Side-chain replacements in an antibody Fv against a nucleotidyl transferase domain protein

The target is a polymerase nucleotidyl transferase domain-containing protein.

Target sequence: MTKIEKIKTRLREQVSYLKKQYHIKTLGIFGSYVRGEETPNSDLDILVEFESEYHFGLLTFCRLENYLSDLLGVQVDLVMKDSLKPKIGEQILSEVIYL

Starting Fv, with the heavy chain (HC) and light chain (LC) each numbered sequentially: VH: QVQLQQSGAELAKPGASVNLSCKASGYTFTDYDIHWVKQRPGQGLEWIGYIDPYNGDKSYNQQFKDKATLTADKSSSTAYMQLSRLTYEDSSVYYCARFDYYRSPFYKPSVVWGTGTTVTVSS VL: DVLMTQIPLSLPVSLGDQASISCRSSQNLSGEYSNTYLEWYLQKPGQSPKLLIYKVSKRASGVPDRFSGSGSGTDFTLKISRVEAEDLGVYYCFQLQYLPPTFGSGTKLEIK

Backbone model:
């Protein structure tokens, strides 16, 4: 089982908890792991969108990023979907794998 | 450019209350938390709390939960901190700050600090 | 609360010297995979603080490469390879790993 397949499996096991605990609407992975370009030192890029009535604060964001890093055994770069710039956003949205 | 303009110096008596303002410009006010920090003369910095201007969610350092009340007005792009039951220990410079990092790894973060408001409590 | 202790409290230097400032936390801020949210700020006299270093070792925008941060666990260091007059002021470490976020006691960098 590839590293990306293990990561997807771990996240899927936690999706209900994550959505409930952190009010997450959508959760996806993107970047080098999805493109098959990762190195042993690559960070895992995770795209998150929160429920429309919920606004995610800075401090909770930091804790969620580190919770995911510990869960997945890789340093996670958490990205809010609504913070994407147009050019970078098009690339990310074209490759993202939603869970 | 992003700016946080704070209200002018406050002189108050013990037992009174003051309301400090922090007017944001150059960005979408509701996109970022506003944090508040206390600095006593010649001493370090203490984190007071933050408010999310989008929905009014807030969190306080336990030391300040009975001292400070944080609010935000979306229509004026202004965050407020009320300090109540003032004592001489409340004499300080108070900053607001906007943190612009950890939303996207594609930017280096920045922190914009307000201009500071000096509060002097004396009889 | 996480107590952040800085050493020294005052650091007299000559221009061009290397300076080293230590910050120690009362709790471990590092994990095997997690980010360590440890920052360094400079506050010049009469000014608001300015972010220098975030996540232990990353320089903020516009910060010259003579500033470097390092450390893990409970021990963190800010180094200035060649002190310039514009570097004088009070340096604070700051953790936002745990609530409440807390600042260090401050280190004043000043001319001998």

All structures and outcomes described here are computed predictions, not measurements, and real binding may differ.

1. The first design makes the replacement HC P105→K in CDR-H3, where the proline rests against target V79. The result is a predicted gain over the starting Fv, and this design becomes the current lead. The lysine forms a salt bridge with target D45 and lies against target D77, while the HC R103 backbone loses a hydrogen bond to target S83. Bringing a positive charge to this acidic patch probably outweighs that loss.

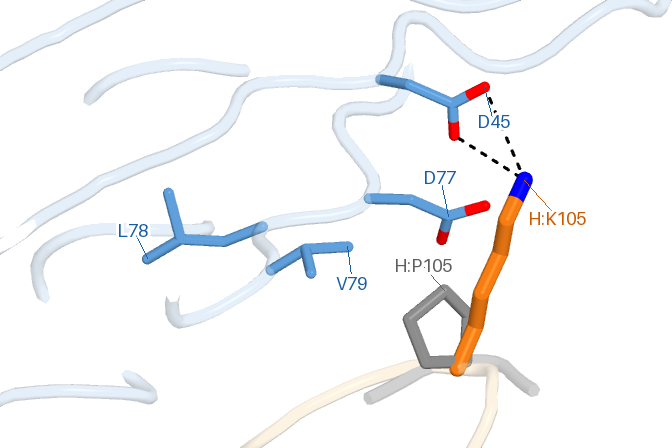
HC P105→K near target D45, D77, L78 and V79, with the old side chain in gray, the new one in orange and target residues in blue. Dashes in these pictures mark polar contacts in a single prediction; only those that persist from model to model count as bonds in the text.

2. HC P109→R replaces a CDR-H3 proline that has no consistent contact with the target. It is predicted to be beneficial and joins HC K105 in the current lead. The arginine reaches target L58, and neighboring contacts shift: HC Y107 meets target L84, for example, while HC F106 leaves target V79. Leucine offers no charged partner, so the benefit may come from the arginine's hydrocarbon stem or from freeing the loop of a proline's constraint.

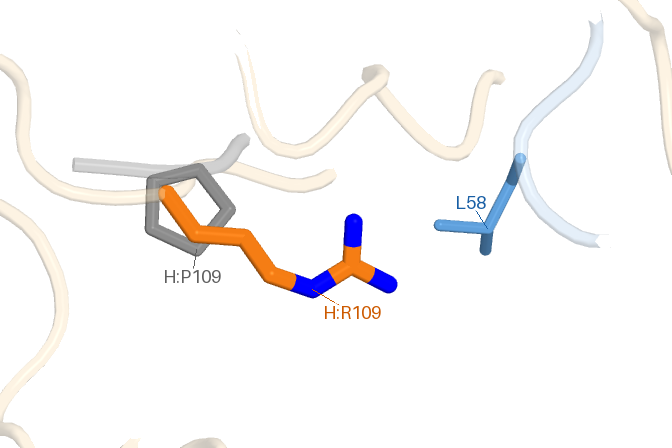
HC P109→R beside target L58.

3. LC Y37→E alters a CDR-L1 tyrosine that lies against target C62 and N66 and hydrogen-bonds to target E65 and the C62 backbone. A large predicted loss follows, and the current lead stands. The glutamate still touches target C62 but makes none of those bonds, and HC Y102 loses contact with target L58 and F61. The missing tyrosine interactions are the likely cause, perhaps compounded by repulsion from nearby target E65.

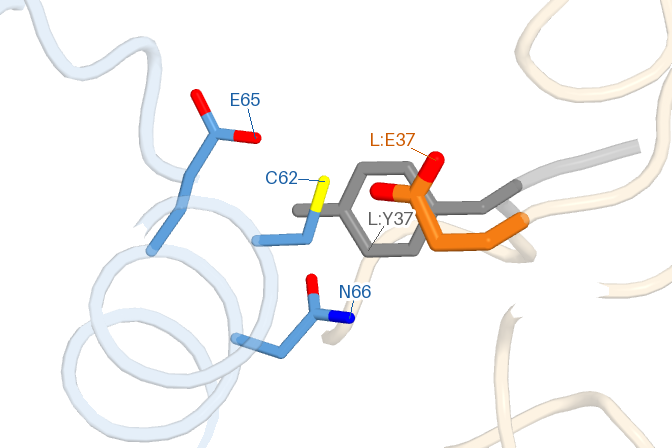
LC Y37→E with target C62, E65 and N66.

4. In CDR-H3, HC S104→F puts an aromatic ring in place of a serine that contacts target V79. The replacement is predicted to be deleterious and is not kept. The phenylalanine only grazes target S83 and does not take over the V79 contact. Serine seems to fit this part of the loop in a way that extra hydrophobic surface cannot make up for.

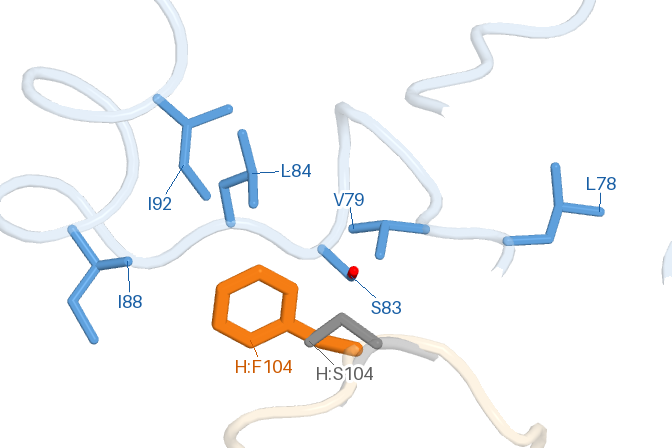
HC S104→F among target L78, V79, S83, L84, I88 and I92.

5. HC Y101→N shortens a CDR-H3 residue that hydrogen-bonds to the target F56 backbone and touches target F56, G57, L58 and M80. This brings a predicted gain, so the current lead now carries HC N101, K105 and R109. The asparagine preserves the backbone bond and settles against target L58 and F61. New hydrogen bonds also link HC D33 to target H55 and LC Y37 to target N66, suggesting that the smaller residue lets other loops seat better.

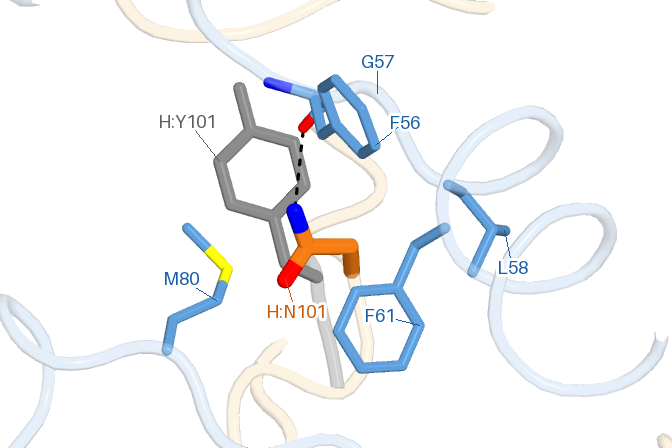
HC Y101→N with target F56, G57, L58, F61 and M80.

6. HC Y102→N makes the same exchange at the adjacent tyrosine, which sits against target L58, F61 and C62. The design is predicted to be strongly deleterious and is set aside. The asparagine leaves that helical patch and hydrogen-bonds to target S83, while HC R103 loses its backbone pairing with target M80. The tyrosine may therefore help hold CDR-H3 in position as well as covering nonpolar surface.

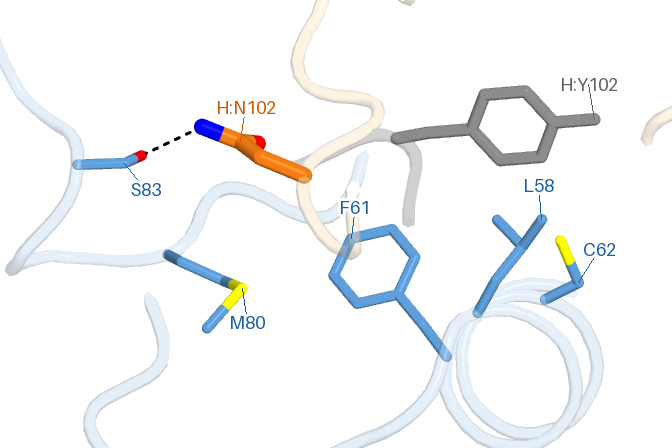
HC Y102→N with target L58, F61, C62, M80 and S83.

7. In CDR-H2, HC D52→Y replaces an aspartate in contact with target H55. The change is predicted to be neutral, and the current lead keeps its aspartate. Tyrosine touches the same histidine, although HC K105 loses its contact with target D77. Neither the small size nor the negative charge appears essential here.

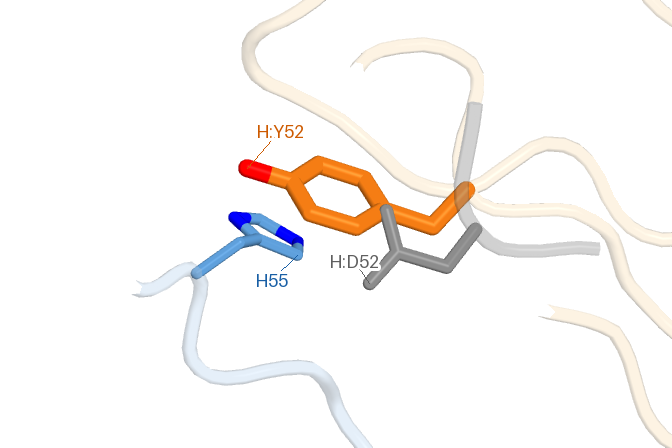
HC D52→Y beside target H55.

8. LC Y37→F removes just the hydroxyl from a tyrosine that now hydrogen-bonds to target E65, N66 and the C62 backbone. The predicted loss is large, and the tyrosine stays. Phenylalanine still lies against target C62 and N66, but the hydrogen bonds are gone. Because the ring contacts survive and no charge is introduced, this comparison points to the hydroxyl as a key feature.

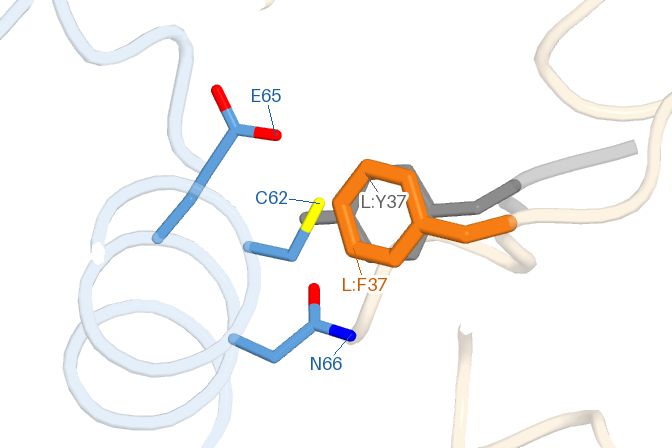
LC Y37→F with target C62, E65 and N66.

9. HC K105→L substitutes a nonpolar side chain for the lysine that pairs with target D45 and touches target D77. It is predicted to be strongly deleterious, so the lysine is retained. The binder can no longer be placed reliably on the target, leaving no new contacts to interpret. Loss of the salt bridge is a plausible contributor, consistent with lysine's earlier advantage over proline.

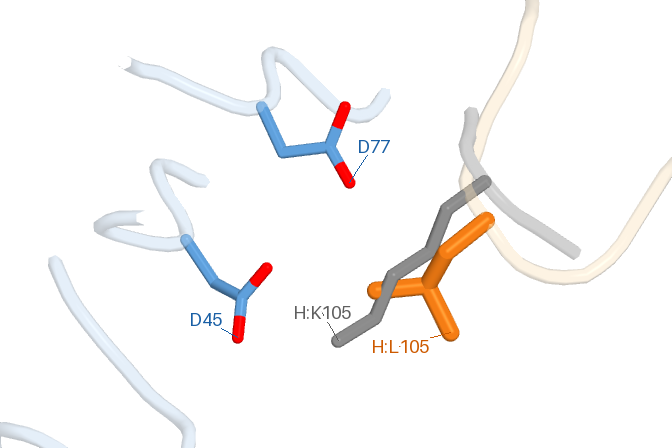
HC K105→L near target D45 and D77.

10. LC Y37→H offers a smaller, polar ring in place of the tyrosine bonded to target C62, E65 and N66. The outcome is a large predicted loss, leaving the current lead unchanged. Histidine keeps only a contact with target C62, and HC N101 parts from target L58 and F61. Although histidine can form hydrogen bonds, it probably lacks the reach to make these ones.

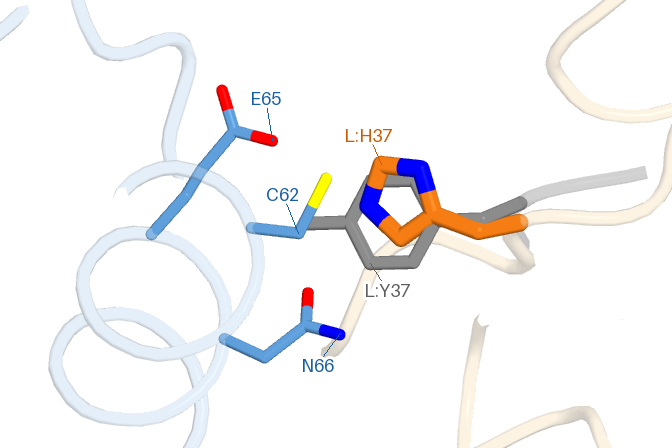
LC Y37→H with target C62, E65 and N66.

11. In CDR-H1, HC Y32→L changes a tyrosine that only brushes target H55. The design shows a predicted loss and is dropped. Leucine makes no lasting target contact, and hydrogen bonds disappear between HC D33 and target H55 and between LC Y37 and target N66. The faint original contact hardly explains the result, so the ring may act indirectly by supporting the loop's shape.

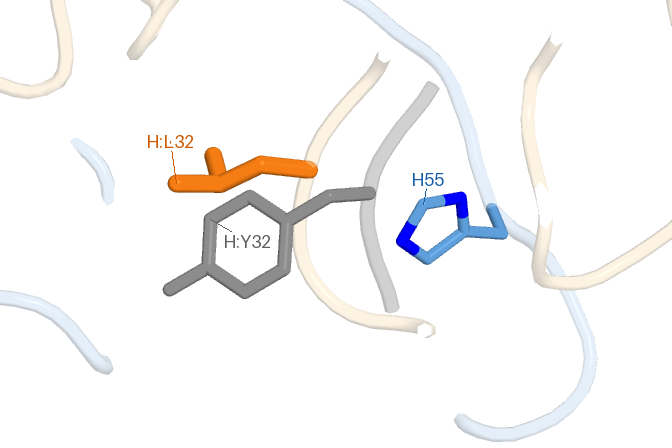
HC Y32→L near target H55.

12. HC S104→A takes the hydroxyl off the serine that adjoins target V79. This is predicted to be strongly deleterious, and serine remains in the current lead. Alanine has no persistent target contact, and HC N101 loses both its bond to the target F56 backbone and its contact with target L58. Since alanine and phenylalanine both fall short, size alone is an unlikely explanation; the hydroxyl may help organize CDR-H3.

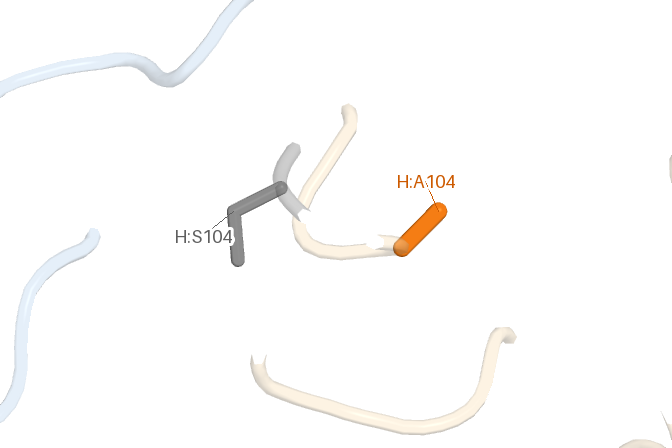
HC S104→A, with the old binder superimposed on the new placement and no target residue near enough to draw.

13. HC Y54→F modifies a CDR-H2 tyrosine that leans on target E53. The predicted effect is neutral, and the replacement is not carried forward. Phenylalanine makes only glancing contact with target E53 and H55, which suggests that neither the hydroxyl nor close contact with E53 contributes much.

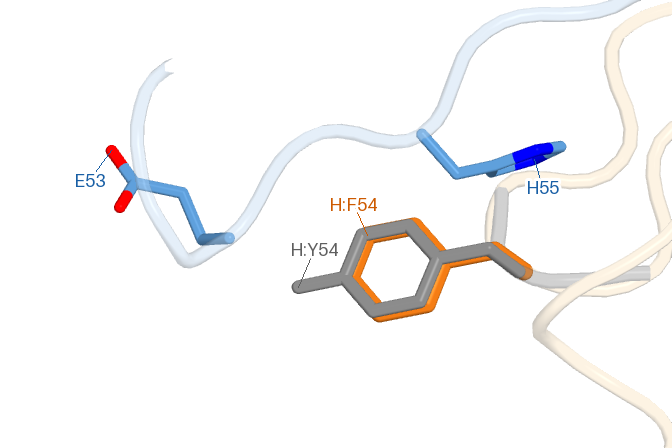
HC Y54→F with target E53 and H55.

14. HC Y32→F keeps an aromatic ring where the tyrosine lightly touches target H55. Neither a gain nor a loss is predicted, so the current lead stands. Phenylalanine makes the same faint contact. Set beside the leucine design, this implies that the ring matters here and the hydroxyl is dispensable.

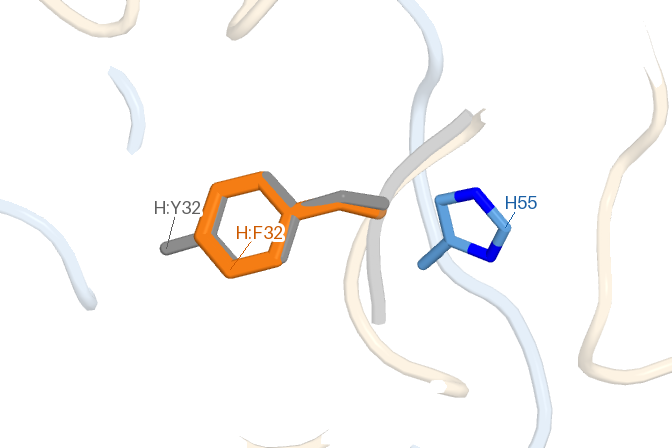
HC Y32→F near target H55.

15. LC Y37→T puts a short, hydroxyl-bearing side chain in place of the tyrosine that bonds to target C62, E65 and N66. A large predicted loss rules it out. Threonine touches only target C62 and forms none of the hydrogen bonds. The variants at this position together suggest that the hydroxyl must be held out at the distance a tyrosine ring provides.

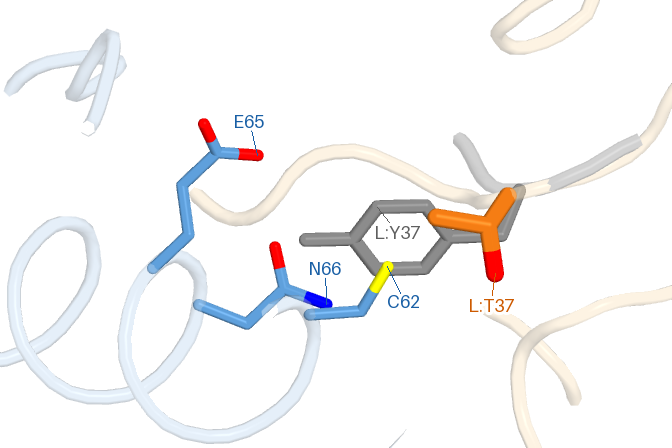
LC Y37→T with target C62, E65 and N66.

16. HC Y102→F removes the hydroxyl from the tyrosine covering target L58, F61 and C62. The replacement is predicted to be strongly deleterious and is not adopted. The ring moves to target M80 and S83, much as asparagine moves toward S83, and HC N101 loses its bond to the target F56 backbone. An aromatic ring alone appears insufficient to hold the loop in place, though the tyrosine's contacts do not reveal why its hydroxyl matters.

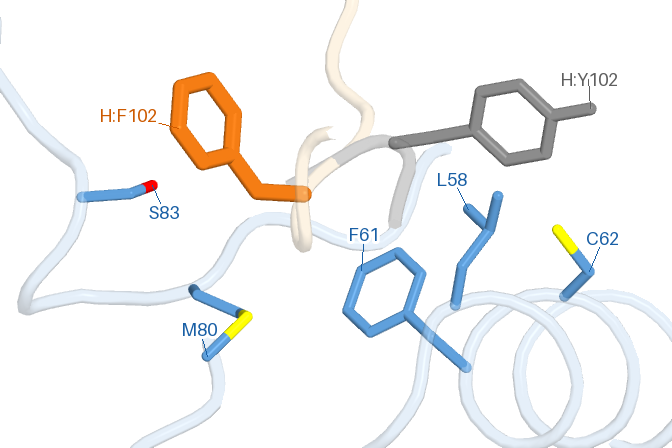
HC Y102→F with target L58, F61, C62, M80 and S83.

The best design overall is design 5, which carries HC Y101→N + HC P105→K + HC P109→R. It shows a large predicted gain over the starting Fv, and its interface is modelled with confidence.

Final sequence: VH: QVQLQQSGAELAKPGASVNLSCKASGYTFTDYDIHWVKQRPGQGLEWIGYIDPYNGDKSYNQQFKDKATLTADKSSSTAYMQLSRLTYEDSSVYYCARFDNYRSKFYKRSVVWGTGTTVTVSS VL: DVLMTQIPLSLPVSLGDQASISCRSSQNLSGEYSNTYLEWYLQKPGQSPKLLIYKVSKRASGVPDRFSGSGSGTDFTLKISRVEAEDLGVYYCFQLQYLPPTFGSGTKLEIK

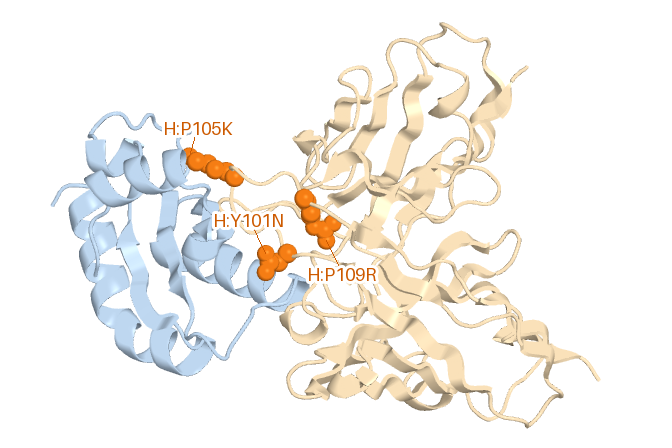
The whole final complex, with the target in pale blue, the binder in pale orange and the side chains that differ from the start as orange spheres.

Against this target, the predictions favor an interface built around CDR-H3 and CDR-L1. In CDR-H3 they favor lysine at HC 105 for the acidic patch at target D45 and D77, arginine over proline at HC 109 beside target L58, and a compact asparagine at HC 101 that bonds to the target F56 backbone. They also favor keeping HC Y102 against target L58, F61 and C62, HC S104 beside target V79, and LC Y37 bonded to the target helix at C62, E65 and N66.

Other modelled contacts are untested by replacement, including HC W47 and Y50 and LC L96 and L99 around target L59, HC F106 against target L84, I88 and I92, and the salt bridge from LC K55 to target E65. There is some latitude near target E53 and H55, where HC 52 accepts tyrosine and HC 32 and HC 54 accept phenylalanine. The predictions disfavor leucine at HC 32 or HC 105, nonpolar substitutes for HC S104, and every alternative tried for HC Y102 and LC Y37, even one as similar as phenylalanine.